The starting design is an antibody Fv modelled against nicotinate ribosyltransferase.

Target sequence: MSDQVFIGHDYFNAWYVDGALKESAKPDYLNIETLMTVFPDADVYWMDDDMYDELLNGDDYPVDLRDVPLDRMRKIQ

Starting design: VH: EVQLLESGGGLVQPGGSLRLSCAASGFTSNYNPMSWVRQAPGKGLEWVSAILASGDFTYYADSVKGRFTISRDNSKNTLYLQMNSLRAEDTAVYYCAKDGPKSRAFEFWGQGTLVTVSS VL: DIVMTQSPDSLAVSLGERATINCKSSQSLVLKYSKKNALAWYQQKPGQPPKLLIYWASTRLSGVPDRFSGSGSGTDFTLTISSLQAEDVAVYYCQQYLYIPETFGQGTKVEIK

Modelled complex:
Amino acid sequence: MSDQVFIGHDYFNAWYVDGALKESAKPDYLNIETLMTVFPDADVYWMDDDMYDELLNGDDYPVDLRDVPLDRMRKIQ
Amino acid sequence: EVQLLESGGGLVQPGGSLRLSCAASGFTSNYNPMSWVRQAPGKGLEWVSAILASGDFTYYADSVKGRFTISRDNSKNTLYLQMNSLRAEDTAVYYCAKDGPKSRAFEFWGQGTLVTVSS
Amino acid sequence: DIVMTQSPDSLAVSLGERATINCKSSQSLVLKYSKKNALAWYQQKPGQPPKLLIYWASTRLSGVPDRFSGSGSGTDFTLTISSLQAEDVAVYYCQQYLYIPETFGQGTKVEIK
């Protein structure tokens, strides 16, 4: 298991470290491509618009990675 | 109830320093960015600086780079702005602001603290 | 940097009449997939902090009266106050929040005619 997991979206990215939320912000603040250079072995997922609407129905990313439905996202790394 | 309260403003001579604080309360999560936005008397709004939740990522307007340092203490739910080498054009009301979870815009604002830089 | 330009700089409108404020950005504010526009409108009264009215160009924040509406997309945006009330006398700012540095328009002062 990677210590680092990144979740990408066109406006709201997330970075999990050891299963805990470290950062969430727009791509200009939190650039996933840059982080992938630093952590080339990290797992990277893409959150499509349907999942964005479902997950962010008035809420932030879950603090615990176990509450993120990664199995419904596209893994890109 | 979400509340933001700035403090630390005052009168200072050019070249001087001040540290602003913003106490935050009522948030269910500290994972959104926080920002400083300033407004010179009679003028518009200018974004100054932002910091991400961990404190590891900071961003500055060109007008303040190298002089201002944003930081946060998550154990105290407090945002800071260290202002060094102050200039007359830094005279403004300084607001802390926080993104809303749905809006992603500056949904929460403090009342502001006045910084006056004058000889 | 994205330049946000408002028009007019000031506007005098009779009570009960429509006020219209325009905002133009130097670059598109449209998100690639969600197609939302990262454009907000704020109201500021003297001695007070700004107050968020509209986000994602057209979504009204809870508690903001129905007479406030936002429209537009891409680079051209409009805030409309359908029936101006006395408490709507303020300065209004548009703001882009897609790119760093986040930038505001110069403001539009709305007054009673």
């Amino acid at each position: 298991m990677s210590d680092q997991v990144f979740i990408g979206h066109d406006y709201f990215n997330a970075w999990y470290v050891d299963g805990a939320l470290k950062e969430s912000a727009k791509p200009d603040y939190l650039n996933i491509e840059t982080l992938m250079t630093v952590f080339p072995d990290a797992d990277v997922y893409w959150m499509d618009d349907d999942m964005y609407d479902e997950l962010l129905n008035g809420d932030d990313y879950p603090v615990d990675l176990r509450d993120v439905p990664l199995d419904r996202m596209r893994k890109i790394q | 109830e979400v509340q933001l309260l700035e403090s630390g403003g005052g009168l200072v001579q050019p070249g001087g320093s001040l540290r602003l604080s913003c106490a935050a309360s009522g948030f269910t999560s500290n994972y959104n960015p926080m920002s400083w936005v300033r407004q010179a008397p009679g003028k518009g709004l200018e974004w100054v600086s932002a910091i991400l939740a961990s404190g590891d990522f900071t961003y500055y307007a060109d007008s303040v780079k190298g002089r201002f340092t944003i930081s946060r203490d998550n154990s105290k739910n407090t945002l800071y702005l260290q202002m060094n080498s102050l200039r007359a054009e830094d005279t403004a009301v300084y607001y802390c602001a926080k993104d809303g979870p749905k809006s992603r815009a500056f949904e929460f604002w403090g009342q502001g603290t006045l910084v006056t830089v004058s000889s | 940097d994205i330049v946000m330009t408002q028009s007019p700089d000031s506007l005098a409108v009779s009570l009960g009449e429509r006020a219209t404020i325009n905002c133009k950005s130097s670059q598109s504010l449209v998100l690639k997939y969600s197609k939302k526009n990262a454009l907000a409108w704020y109201q500021q009264k003297p001695g007070q902090p700004p107050k968020l009215l509209i986000y994602w160009a057209s979504t009204r924040l809870s508690g903001v009266p129905d007479r406030f509406s936002g429209s537009g997309s891409g680079t051209d945006f409009t805030l409309t106050i359908s029936s101006l009330q006395a408490e709507d006398v303020a300065v209004y700012y548009c703001q882009q929040y897609l790119y760093i540095p986040e930038t505001f328009g110069q403001g539009t002062k709305v007054e009673i005619k």

Binder residues are marked heavy or light, and all others belong to the target. Numbering runs sequentially along each chain. Heavy CDR-H1 and CDR-H2 lie along the target's L21 to Y29 stretch, while CDR-H3 reaches Y11, F12 and G58. The light chain meets D10 and Y11, as well as K26 to Y29.

Every structure and outcome here is a computer prediction, with no laboratory measurement behind it. Each mutant is compared with the baseline, the best design up to that point.

## Mutant 1

What does heavy F57->H + light Y97->R do? Heavy F57 rests against W15 and E23. Light Y97 packs on Y11 and makes backbone hydrogen bonds with Y11 and K26.

Result: The mutant is predicted to bind far worse. It has no reliable pose, so lost aromatic packing is only a possible cause.

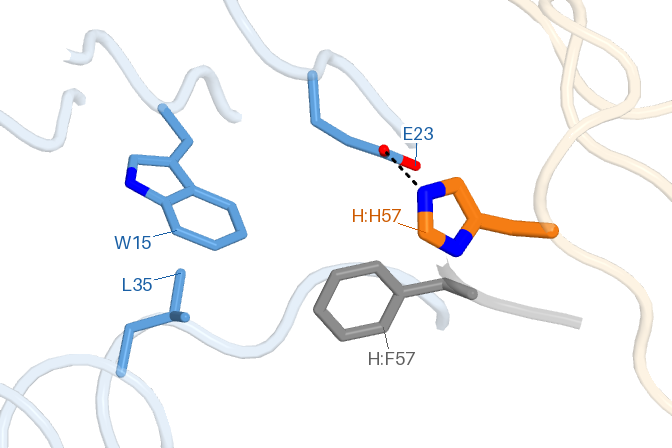
Heavy F57->H near target W15, E23 and L35, with the old side chain gray, the new one orange and the target blue. Only one of the repeated predictions is pictured each time, with dashes for its possible hydrogen bonds; the discussion ignores those that don't recur across predictions.

## Mutant 2

How does heavy P33->T fare? This CDR-H1 proline sits against A25.

Result: The edit is predicted to boost binding and becomes the baseline. Threonine only grazes S24, A25 and Y29, and neighbouring hydrogen bonds to S24 and D60 disappear, so the contacts do not explain the gain.

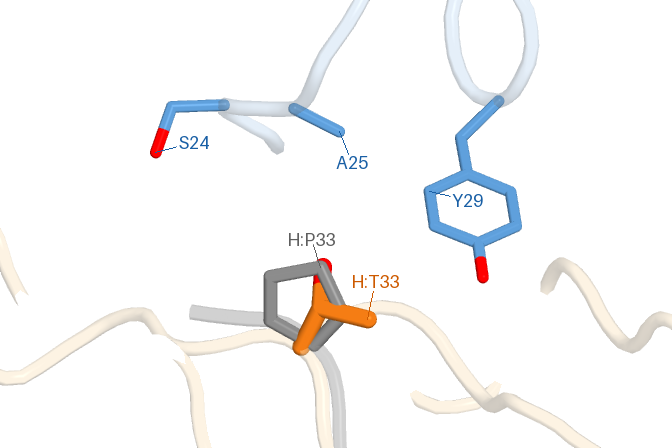
Heavy P33->T beside target S24, A25 and Y29.

## Mutant 3

What follows from heavy T33->P + heavy R104->G? The threonine has only glancing contacts. The CDR-H3 arginine packs on Y11 and F12 and forms a salt bridge with D60.

Result: Together they are predicted to diminish binding sharply. Proline meets F12, A25 and Y29, and the glycine backbone bonds to K26. CDR-L1 loses contacts with D10 and Y11, which may contribute.

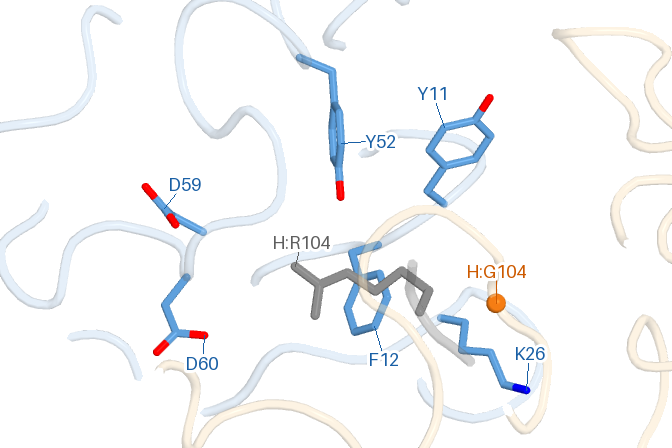
Heavy R104->G with target Y11, F12, K26, Y52, D59 and D60.

## Mutant 4

What about light S34->Q? This CDR-L1 serine hydrogen-bonds to D10 through both backbone and side chain.

Result: The mutant is predicted to bind worse. Glutamine keeps the backbone bond and packs on D10, but its side chain bonds to D49 instead. It may be too long to hold D10 as serine does.

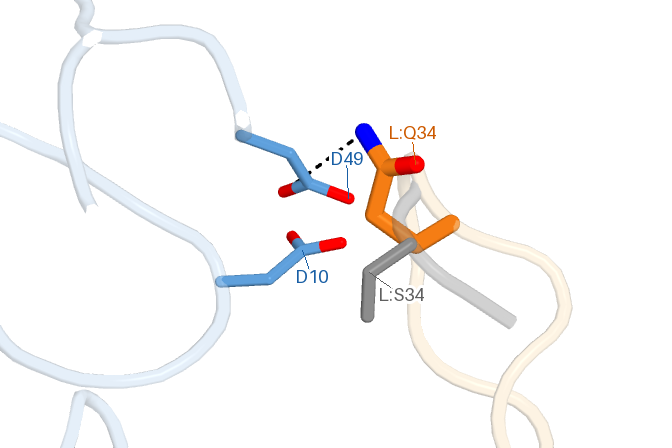
Light S34->Q with target D10 and D49.

## Mutant 5

What does heavy R104->G do alone? The arginine touches Y11, F12 and D60.

Result: On its own, the edit is predicted to diminish binding. The pose shifts, the glycine backbone and heavy D99 engage K26, and CDR-L1 loses contacts with D10 and Y11. Removing so large a side chain probably leaves the interface less supported in this setting.

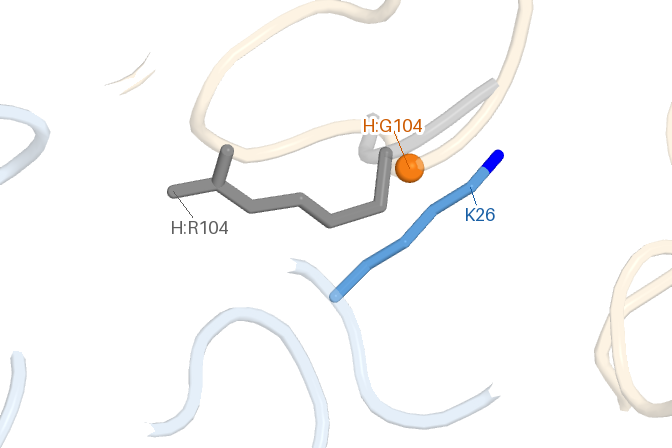
Heavy R104->G near target K26, with the old binder laid onto the new pose.

## Mutant 6

How does light K36->R compare? This CDR-L1 lysine has no consistent contact with the target.

Result: Arginine is predicted to bind worse. It packs on Y11 and hydrogen-bonds to it, while light Y97 loses its own bond to Y11. The new contact may simply displace an existing one.

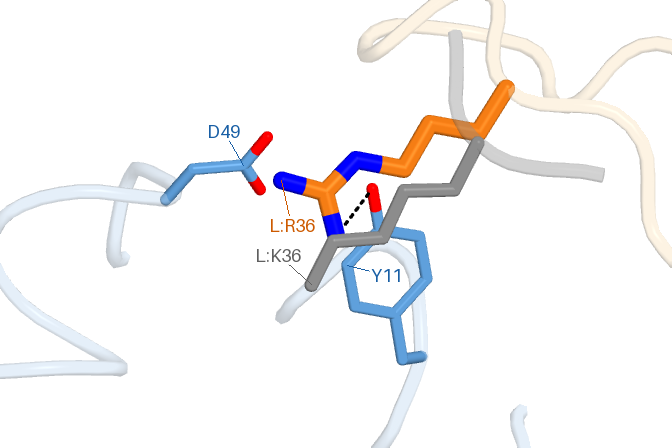
Light K36->R near target Y11 and D49.

## Mutant 7

What happens with light I100->V? The CDR-L3 isoleucine packs on D28 and Y29, with a backbone hydrogen bond to D28.

Result: The edit is predicted to diminish binding. Valine still touches both residues, but the backbone bond goes, and light Y97 lets go of Y11. Isoleucine's extra carbon may help seat the loop.

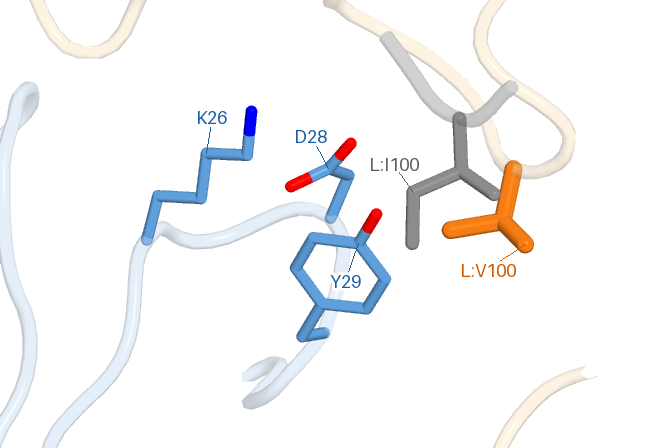
Light I100->V with target K26, D28 and Y29.

## Mutant 8

What does heavy Y59->R + light S34->T bring? Heavy Y59, in CDR-H2, packs on Y29 and bonds to its backbone. Light S34 holds D10 with two hydrogen bonds.

Result: This pair is predicted to bind much worse. Arginine keeps both kinds of contact with Y29, while threonine packs on D10 and keeps only the side-chain bond. Losing an aromatic partner for Y29 may matter, though neither edit is isolated.

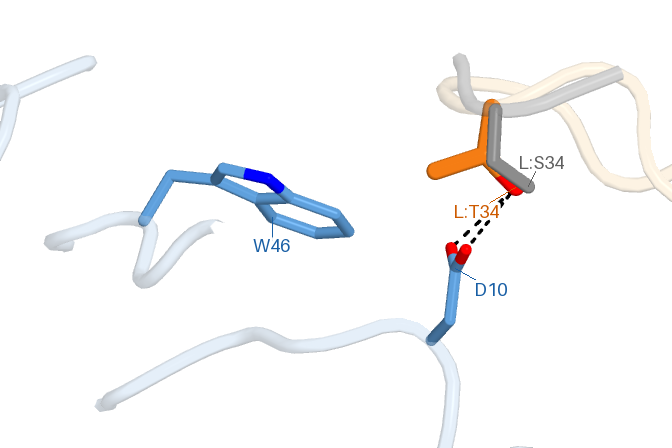
Light S34->T near target D10 and W46, with the old binder laid onto the new pose.

## Mutant 9

How does heavy N30->L + heavy A50->N perform? Heavy N30, in CDR-H1, brushes V63. Heavy A50, in CDR-H2, lies against Y29.

Result: The edits are predicted to diminish binding greatly. Leucine finds no steady partner. The new asparagine packs on Y29 and bonds to it, but heavy Y59 loses its bond to the Y29 backbone. Crowding there is a plausible cause, although leucine may share the blame.

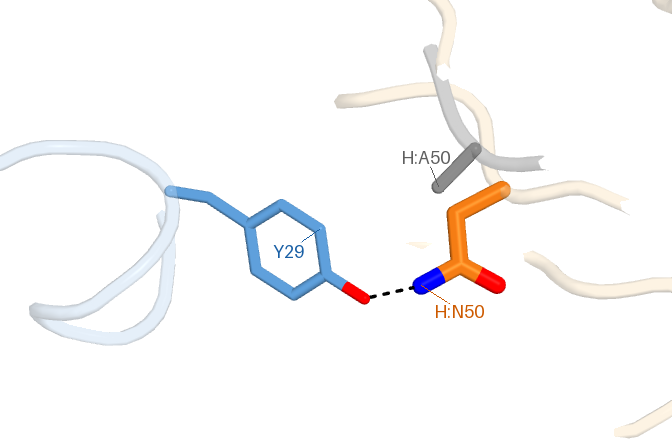
Heavy A50->N against target Y29.

## Mutant 10

What comes of heavy R104->G + light S34->T + light I100->V? The arginine touches Y11, F12 and D60, the serine D10, and the isoleucine D28 and Y29.

Result: The combination is predicted to bind far worse. Glycine bonds to K26, but the backbone bonds to D10 and D28 at the two light positions vanish. Light Y97 loses Y11 and its bond to K26, and light E102 comes close to the like-charged D28. CDR-L3 seems poorly seated.

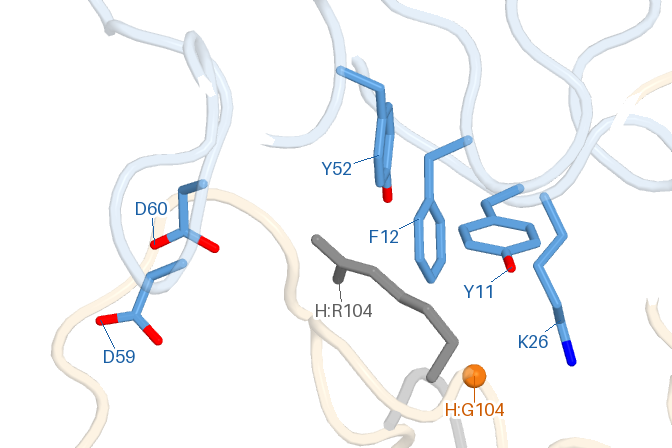
Heavy R104->G with target Y11, F12, K26, Y52, D59 and D60.

## Mutant 11

What is the effect of heavy S35->Y? This CDR-H1 serine makes no lasting contact with the target.

Result: Predicted binding is about unchanged, and the baseline stays. The tyrosine packs on Y29, as does framework residue heavy W47, which also bonds to it. Losses elsewhere, including the salt bridge from heavy R104 to D60, may offset these gains.

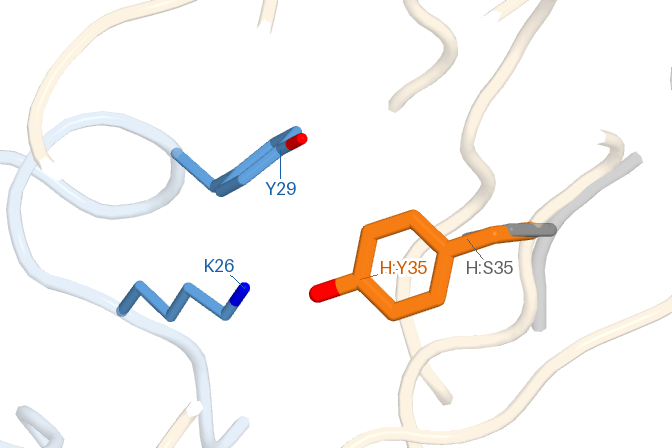
Heavy S35->Y near target K26 and Y29.

## Mutant 12

What about heavy S35->Y + heavy R104->G + light S34->T? Heavy S35 has no steady partner, heavy R104 touches Y11, F12 and D60, and light S34 bonds to D10.

Result: The trio is predicted to boost binding and becomes the baseline. Heavy Y35 and heavy W47 pack on Y29, and glycine bonds to K26. Threonine keeps both bonds to D10 and packs on D10 and Y11. Neither heavy edit helps alone, so the edits appear to depend on one another, perhaps because tyrosine makes up for bulk lost with arginine.

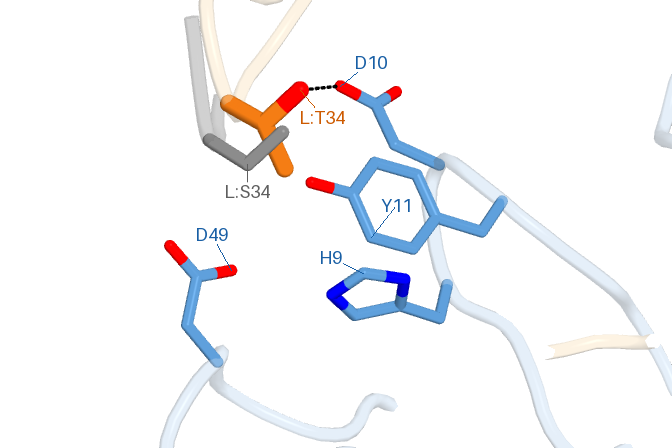
Light S34->T with target H9, D10, Y11 and D49.

## Mutant 13

How does heavy T33->P + light Y99->L fare? In this baseline, heavy T33 bonds to the S24 backbone. Light Y99, in CDR-L3, just skims D28.

Result: This mutant is predicted to bind better, and both edits carry forward. Proline packs on A25, heavy N32 regains its bond to D60, and leucine still only skims D28. Proline may suit the remodelled interface, but the credit cannot be divided.

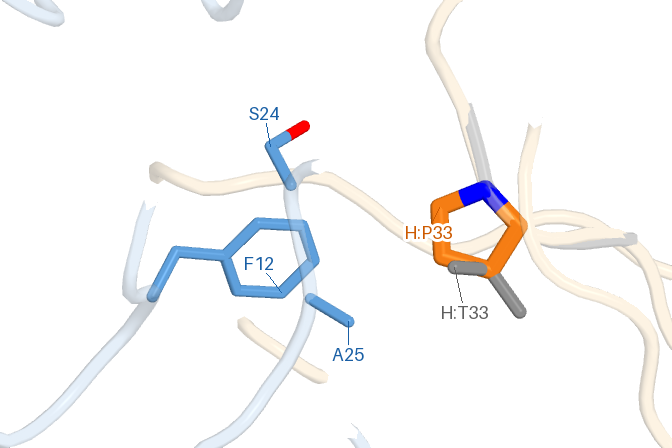
Heavy T33->P near target F12, S24 and A25.

## Mutant 14

What does heavy L52->R + heavy Y59->L do? In CDR-H2, heavy L52 packs on E23, A25 and Y29. Heavy Y59 packs on Y29 and bonds to its backbone.

Result: The pair is predicted to diminish binding severely. Arginine forms a salt bridge with E23, touches L30 and bonds to the Y29 backbone. The new leucine touches Y29 but cannot bond through its side chain, and heavy W47 stops packing there. The polar gains apparently cannot replace snug packing around Y29.

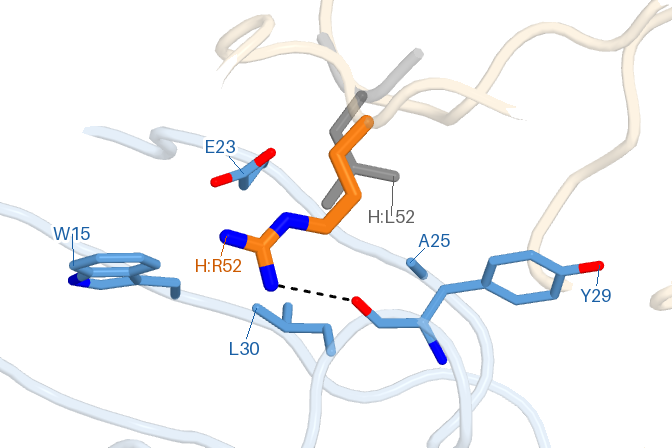
Heavy L52->R with target W15, E23, A25, Y29 and L30.

## Mutant 15

What follows from heavy P33->V + heavy P101->I + light Y97->D? Heavy P33 rests on A25 and light Y97 on K26. Heavy P101, in CDR-H3, packs on F12, L56 and D59, with a backbone bond to Y52.

Result: The mutant is predicted to bind much worse. Valine keeps A25, and aspartate adds a salt bridge with K26. Isoleucine touches L56 and D60 but loses F12, D59 and Y52, while heavy K102 loses its bond to D59. CDR-H3 may need proline's shape, though no edit is isolated.

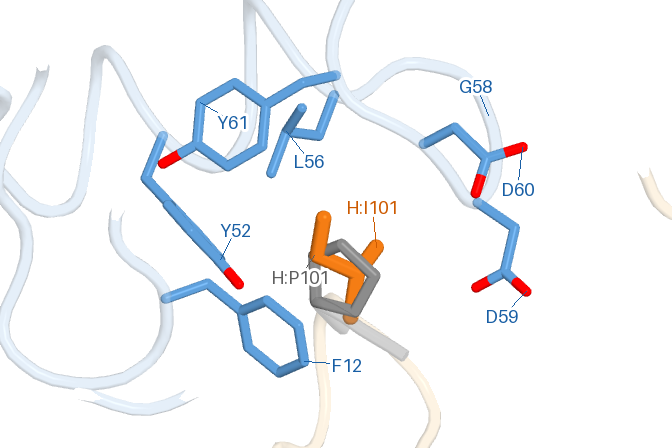
Heavy P101->I with target F12, Y52, L56, G58, D59, D60 and Y61.

## What this target wants

The best design is mutant 13, with a confidently modelled interface, and it is predicted to bind far better than the start. Its net edits are heavy S35->Y + heavy R104->G + light S34->T + light Y99->L.

Final design: VH: EVQLLESGGGLVQPGGSLRLSCAASGFTSNYNPMYWVRQAPGKGLEWVSAILASGDFTYYADSVKGRFTISRDNSKNTLYLQMNSLRAEDTAVYYCAKDGPKSGAFEFWGQGTLVTVSS VL: DIVMTQSPDSLAVSLGERATINCKSSQSLVLKYTKKNALAWYQQKPGQPPKLLIYWASTRLSGVPDRFSGSGSGTDFTLTISSLQAEDVAVYYCQQYLLIPETFGQGTKVEIK

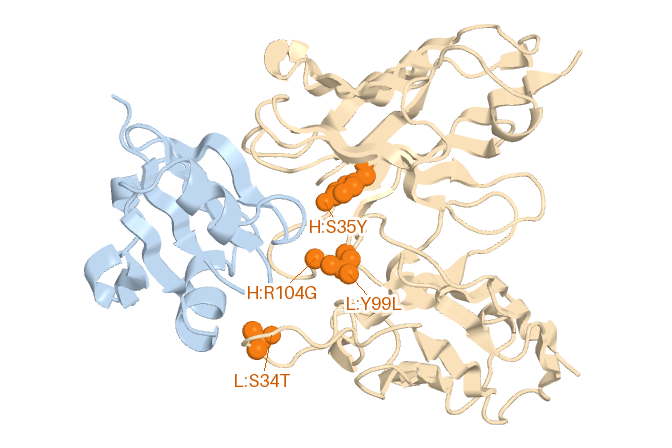
The whole final complex, with the target pale blue, the binder pale orange and side chains that differ from the start as orange spheres.

The predictions favor surrounding Y29 with aromatic side chains at heavy Y35, W47 and Y59, and nonpolar ones at heavy A50, heavy L52 and light I100. For D10, they favor a short hydroxyl side chain at light 34. The final design also meets K26 with acidic heavy D99 and light E102 and the backbone of heavy G104, and fits heavy P101 against F12 and L56.

Context matters: glycine at heavy 104 is favored only alongside heavy Y35 and light T34, and threonine or proline can serve at heavy 33, depending on the other edits.

The predictions disfavor glutamine at light 34, arginine at light 36 and valine at light 100. Less certainly, since the edits come in groups, they argue against replacing heavy A50, L52, F57, Y59 or P101, or putting a charge at light 97, even when a new hydrogen bond or salt bridge appears.